A tryptophan on a helix of Endonuclease IV, a DNA repair enzyme from Gammaproteobacteria, marked one side of the site occupied by a 63-residue minibinder. All structures and changes in binding described here were computed, not measured at the bench.

Target sequence: MWKINPASGVCIDTCHAFAAGYDLRSAEACEKTFAAFERIVGFQYLRGMHLNDAKSAFGSRVDRHHSLGEGNIGHDCFSWIMQDSRFDGIPLILETINPDIWAEEIAWLRGSRLPKWRK

Starting binder sequence: GIGYLFKFIDLNSGEPLKFMVFFKDDENVTDSNLLQGKSLFADSYRSKGLNPKLISIQEIEIQ

In silico complex, binder last:
Amino acid sequence: MWKINPASGVCIDTCHAFAAGYDLRSAEACEKTFAAFERIVGFQYLRGMHLNDAKSAFGSRVDRHHSLGEGNIGHDCFSWIMQDSRFDGIPLILETINPDIWAEEIAWLRGSRLPKWRK
Amino acid sequence: GIGYLFKFIDLNSGEPLKFMVFFKDDENVTDSNLLQGKSLFADSYRSKGLNPKLISIQEIEIQ
Repeated sequence: MWKINPASGVCIDTCHAFAAGYDLRSAEACEKTFAAFERIVGFQYLRGMHLNDAKSAFGSRVDRHHSLGEGNIGHDCFSWIMQDSRFDGIPLILETINPDIWAEEIAWLRGSRLPKWRK
Repeated sequence: GIGYLFKFIDLNSGEPLKFMVFFKDDENVTDSNLLQGKSLFADSYRSKGLNPKLISIQEIEIQ
């Protein structure tokens, strides 16, 4: 599922990756998936992330978005991404299914950078 | 914190396209980084067969 465009680098969509068979449903799953990304592509080529939950099932090859925390991927993926420094300094993008709550989803993502015990 | 609401129109269909861009840390946002986000999305839409034209970028205060 990893695609490289030498002129622009690569962008990862969490819903698309999940549908393609890259597990993201826990911190451990994210560690494995992004370790594979580092090995195959490398974070130096990562230019941005689409942060979308999934209505579609793991490995289904169906790309149907859901609001963060409400789909089959779950909250832990997005918290993990927000806490990992390899995603710092790049544009993060929402195309979740309810634009009316995009501001709230971003606020939630930014708050999740800290462990829950620090809220 | 700041989010950036990008609005495009698909020139093939006339349909609106929109998405929200943000960064983990607002103090590191530059014109170059924001342009990078715009370019990645325009390319993403084009890969789906769409012909996007940027209409506006709006800064949104996010609590």

That tryptophan, target W102, lay against binder L5, K18 and M20. The binder's second strand paired with the target strand spanning L92 to L94, and its first helix reached toward target C11 and R47. Each variant was compared with its parent, the best design up to that point.

The first substitution, F22→K, replaced a second-strand phenylalanine that lay among target L51, M82, L92, I106 and L109 and shared a backbone hydrogen bond with L92. It was expected to reduce affinity greatly and was rejected. The variant could not be placed reliably on the target, probably because these nonpolar residues offered nothing to compensate a buried charge.

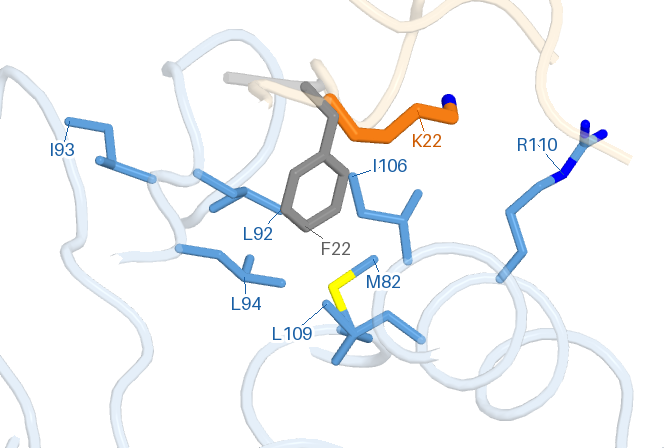
F22→K near target M82, L92, I106 and L109, with the old side chain gray, the new one orange and target residues blue. The close-ups each come from a single predicted structure, whose polar contacts are dashed; a bond that most other predictions lack is treated as absent in the text.

In the binder's first helix, G37→A added a methyl group where glycine had only grazed target P91. The change was computed to be favorable, and this variant became the parent. Alanine rested on the proline ring and may also have steadied the helix, while binder K24 gained contact with target L92.

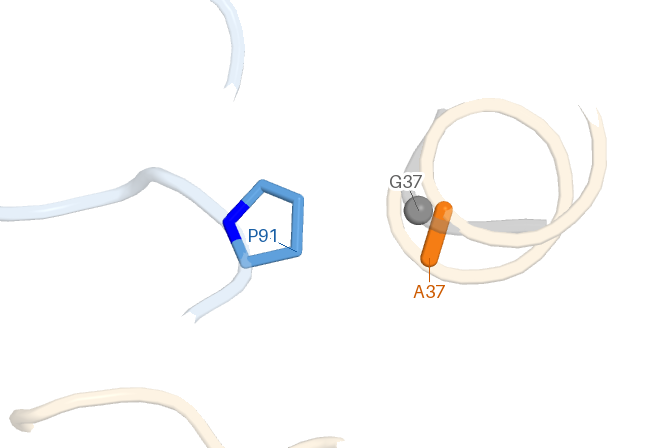
G37→A beside target P91.

F19→A removed a second-strand ring that lay over target I93 and E95. Predicted affinity hardly moved, and the parent was kept. Alanine only brushed the target, which suggested that the ring's contacts were dispensable.

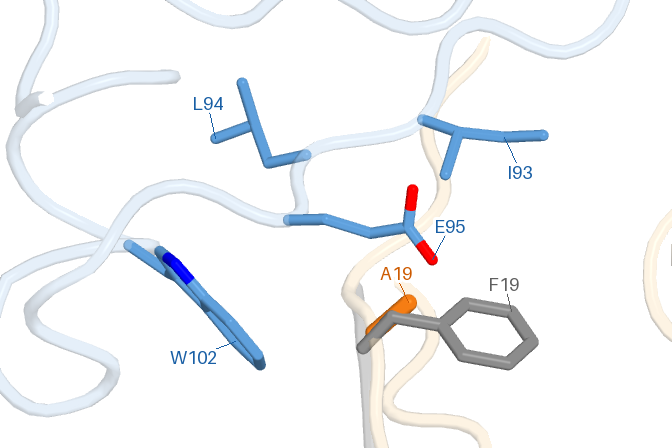
F19→A with target I93, L94, E95 and W102.

K24→L altered a loop lysine that donated hydrogen bonds to the target backbone at I81, M82 and D84, formed a salt bridge with D88, and touched M82, F87 and L92. The substitution was computed to be unfavorable, so lysine stayed. Leucine preserved much of the nonpolar contact and reached target R113, pointing to the lost ammonium group as the likely cost.

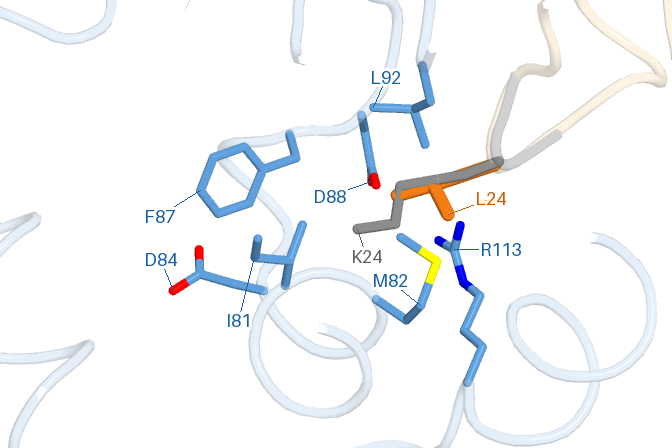
K24→L among target I81, M82, D84, F87 and D88.

Q36→L exchanged a helix glutamine that, in this parent, scarcely reached target R47. The result was neutral for computed binding and was not carried forward. Leucine found no lasting partner, so little was lost or gained.

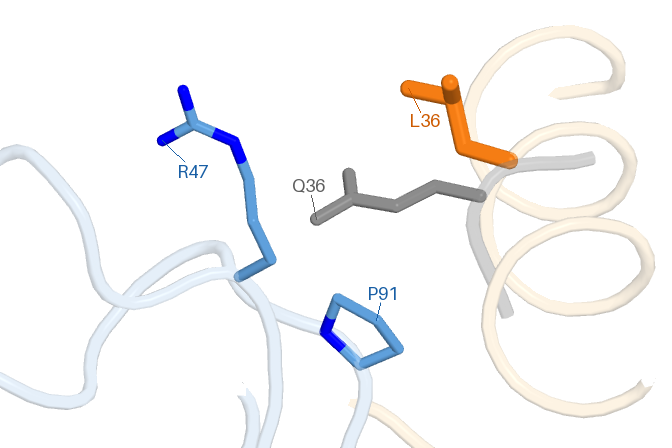
Q36→L near target R47 and P91.

F23→W/S39→E changed both a loop phenylalanine lying on target I90 and P91 and a helix serine with no stable target contact. The pair was expected to enhance affinity and gave the next parent. Tryptophan kept the backbone hydrogen bond to target R110 and extended its reach to G89, while binder E39 remained unengaged. The broader ring may have helped, but neither substitution was tested alone.

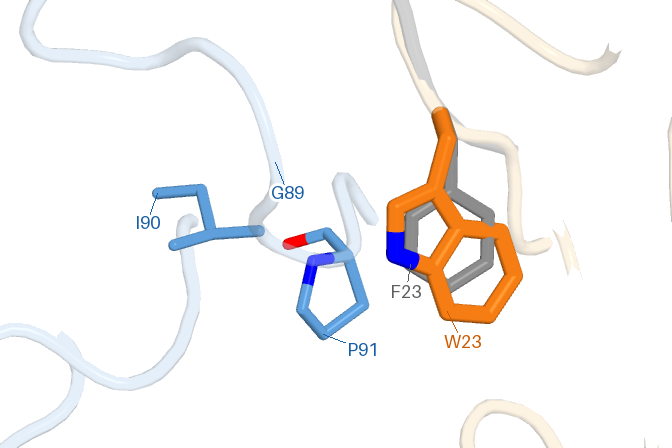
F23→W against target G89, I90 and P91.

On the first strand, I2→L replaced a residue whose backbone bonded to target R110. No appreciable change in affinity was predicted, and isoleucine was retained. Leucine made the same bond, as suited an interaction of the main chain.

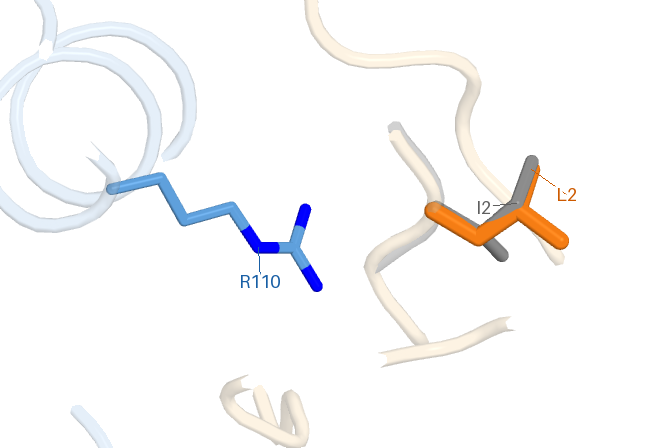
I2→L beside target R110.

W23→K/Q63→L replaced the tryptophan covering target G89, I90 and P91, along with the terminal glutamine that skimmed target A107. Computed to be strongly unfavorable, the variant was discarded. Binder L63 had no lasting contact, K23 and V21 no longer touched target P91, and binder F22 lost target M82. Lysine seemed a poor cover for the nonpolar proline ring.

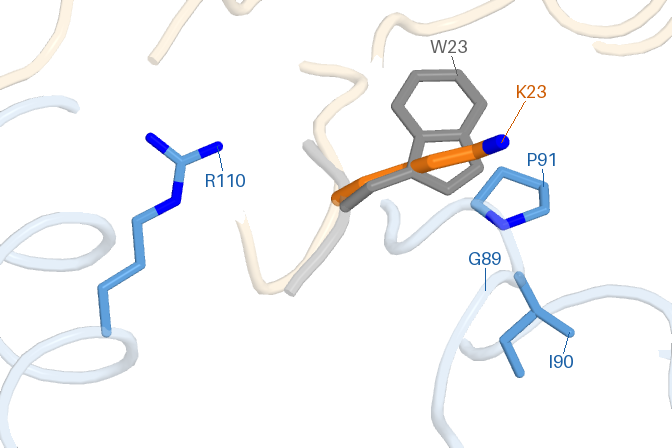
W23→K with target G89, I90, P91 and R110.

Q63→L was then made alone, at the chain end near target A107. It left predicted affinity essentially unchanged and was not adopted. Leucine made only glancing contact with target A107, S112 and R113. By inference, the lysine at binder position 23 accounted for the preceding loss.

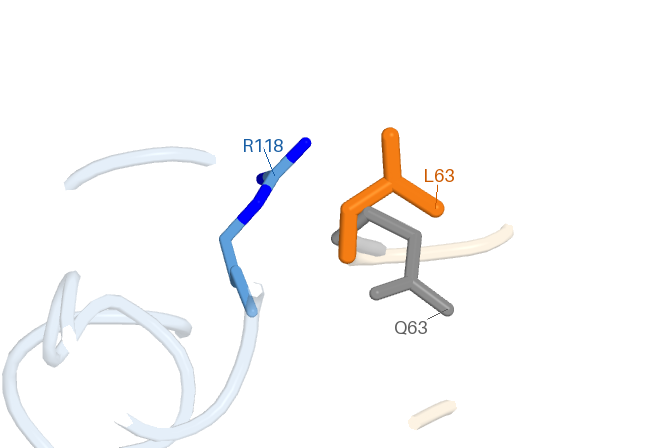
Q63→L near target R118.

F41→I put a smaller, branched side chain in place of a helix phenylalanine that touched target H50, P91 and I93. This substitution was expected to enhance affinity, and it entered the parent. Isoleucine contacted only target I93, while binder K24 regained a contact with target L92 that had lapsed in the previous parent. Less bulk may have eased the fit, although the contacts alone did not explain the gain.

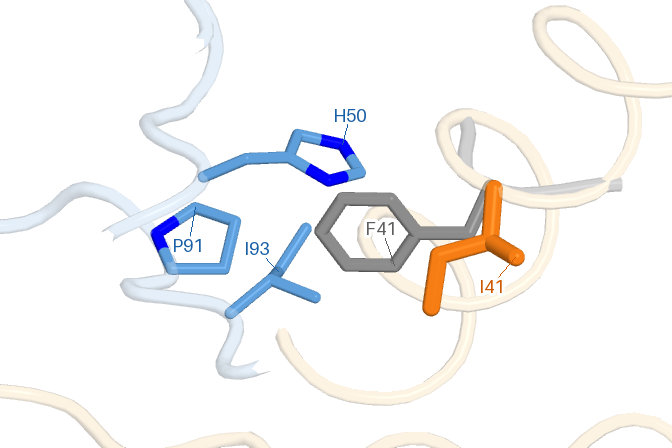
F41→I among target H50, P91 and I93.

F22→R returned to the ring enclosed by target L51, M82, L92, I106, L109 and R110. A large reduction in affinity was predicted, and phenylalanine remained. Arginine kept the strand pairing and bonded to the backbone of target I106, but lost L51, M82 and L109 and brought its charge close to R110. The bonds from binder I2 and W23 to target R110 also disappeared. Charge burial and repulsion probably both contributed.

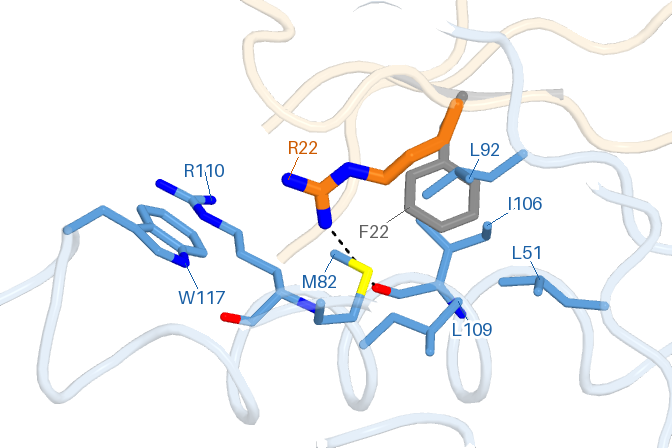
F22→R among target L51, M82, L92, I106, L109 and R110.

W23→L placed an aliphatic residue where the indole had covered target G89, I90 and P91. Computed binding was comparable, and the parent stood. Leucine touched the same three residues, while binder Q36 picked up target R47 and P91. Nonpolar coverage apparently sufficed here without an aromatic ring.

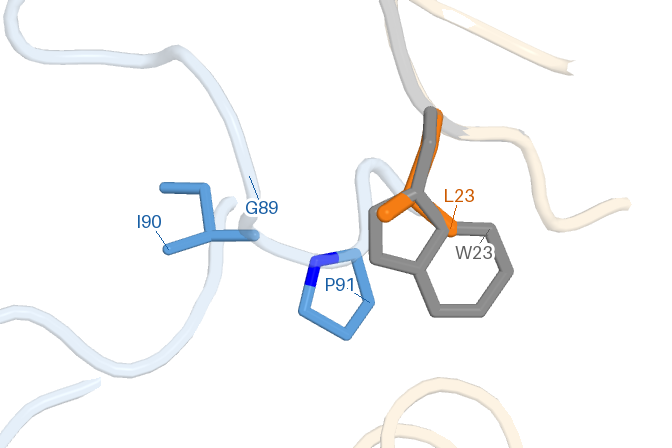
W23→L against target G89, I90 and P91.

L40→V/L50→Y shortened a helix leucine resting on target C11 and R47 and changed a loop leucine that had no regular target partner. Together they were computed to be neutral, and neither was kept. Valine held both contacts and added target I93, while tyrosine stayed free. A slightly smaller residue thus seemed adequate at position 40.

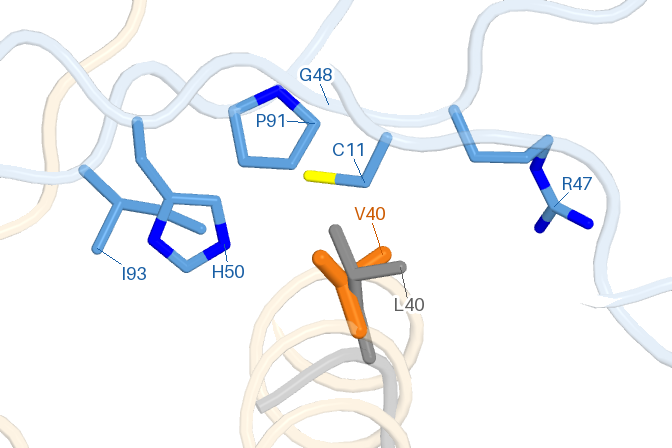
L40→V near target C11, R47 and I93.

I2→G/A37→G stripped the side chains from the strand residue bonded to target R110 and the helix residue on target P91. Expected affinity stayed about level, leaving the parent in place. Binder G2 preserved the backbone bond, and G37 largely withdrew from the proline. New contacts from binder L40 to target G48 and I93 may have compensated, so alanine's earlier benefit appeared to depend on context.

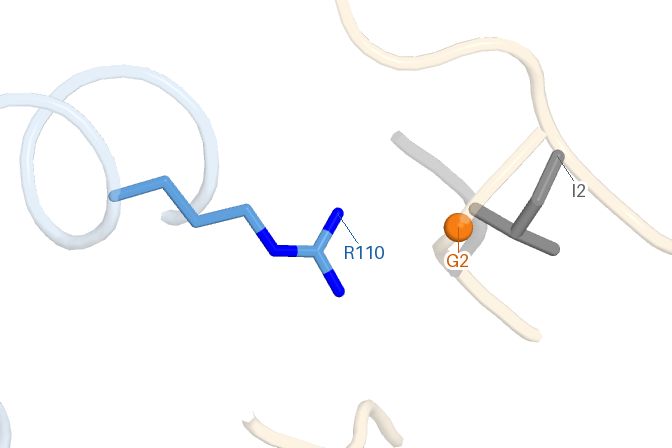
I2→G beside target R110.

F19→L/I62→K replaced the ring over target I93 and E95 and a third-strand isoleucine lying against target A103, I106 and A107. The combination made little difference to predicted affinity and was set aside. Leucine kept the ring's partners, whereas lysine left the target helix. A new salt bridge between binder K48 and target E95 may have offset this and other lost contacts.

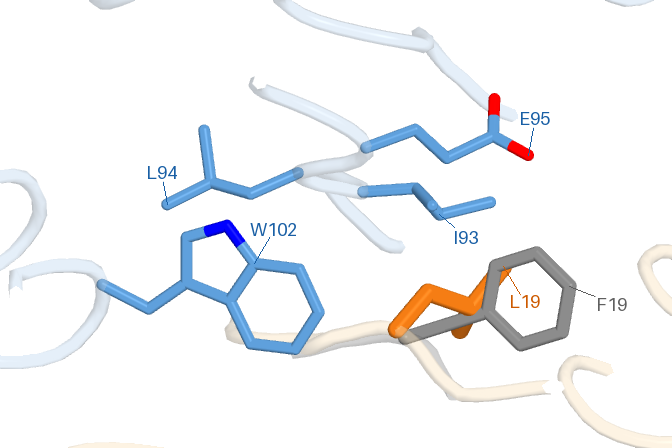
F19→L with target I93, L94, E95 and W102.

F22→H introduced a smaller, more polar ring where phenylalanine met target L51, M82, L92, I106, L109 and R110. The substitution was computed to be roughly neutral and was not retained. Histidine maintained the strand pairing and lay against target I106 and R110, although several other contacts lapsed. Its ring is flat and usually uncharged, suggesting that charge had harmed the lysine and arginine variants more than lost packing had.

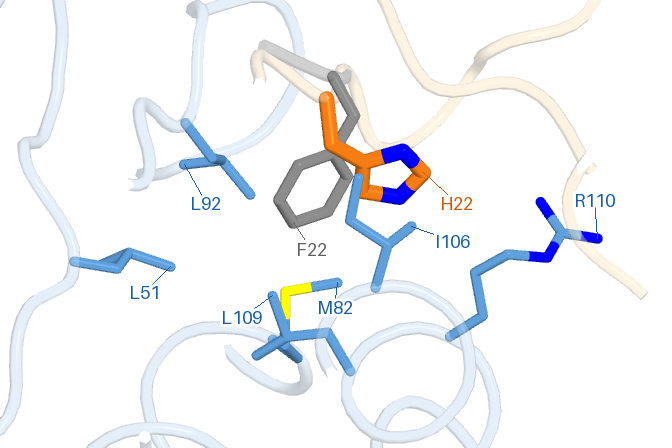
F22→H among target L51, M82, L92, I106, L109 and R110.

L40→W enlarged the helix residue that sat on target C11 and R47. It was expected to reduce affinity, so leucine was kept. Tryptophan touched more of the target, adding S8, G9 and V10, but binder Y45 lost its hydrogen bond to target E95. The bulky indole may have shifted the helix.

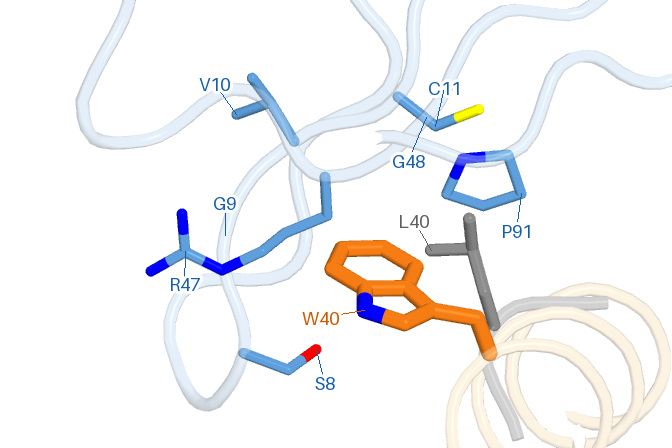
L40→W near target S8, G9, V10, C11 and R47.

F22→E/W23→E placed carboxylates at adjacent positions, one facing the target pocket around L92 and I106 and the other covering target G89 to P91. The variant was computed to be highly unfavorable and was dropped. No dependable binding arrangement emerged. The cost of removing water from two charges was a likely cause, although their separate shares were unknown.

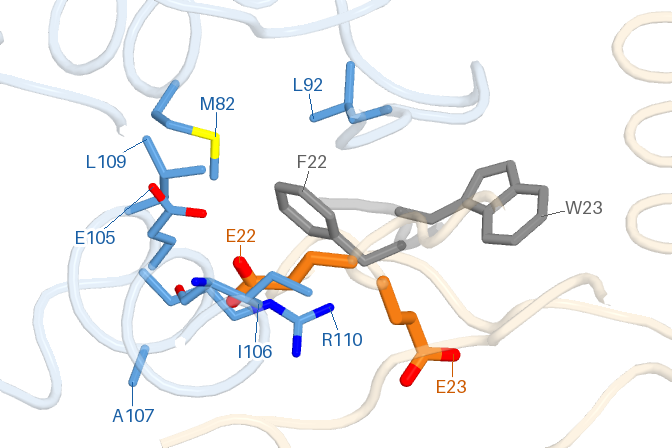
F22→E/W23→E laid onto the parent's pose, near target M82, L92, I106, L109 and R110.

The best design overall carried F23→W/G37→A/S39→E/F41→I. Its interface was modelled with confidence, and the substitutions together were expected to enhance affinity greatly over the starting binder.

Final binder sequence: GIGYLFKFIDLNSGEPLKFMVFWKDDENVTDSNLLQAKELIADSYRSKGLNPKLISIQEIEIQ

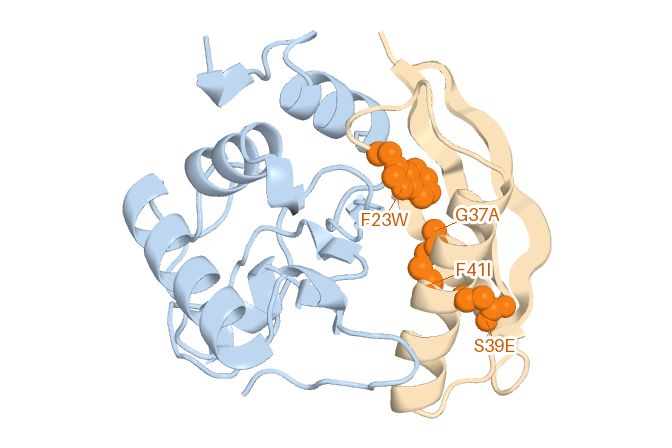
The final complex, with the target pale blue, the binder pale orange and side chains that differ from the start as orange spheres.

Against this target, the predictions favored a binder strand paired through M20 and F22 with target L94 and L92, and three consecutive binder side chains with distinct roles. Position 22 called for an uncharged ring in the nonpolar pocket, position 23 for a hydrophobic cover such as tryptophan or leucine over target G89 to P91, and position 24 for a lysine reaching target D88 and nearby backbone carbonyls.

Along the binder helix, modest nonpolar residues were preferred: isoleucine at 41, leucine or valine at 40 and, less consistently, alanine at 37. Binder positions 2, 19, 36 and 63 tolerated the changes tried. The predictions argued against charge at 22 or 23, loss of the ammonium group at 24, and a side chain as bulky as tryptophan at 40.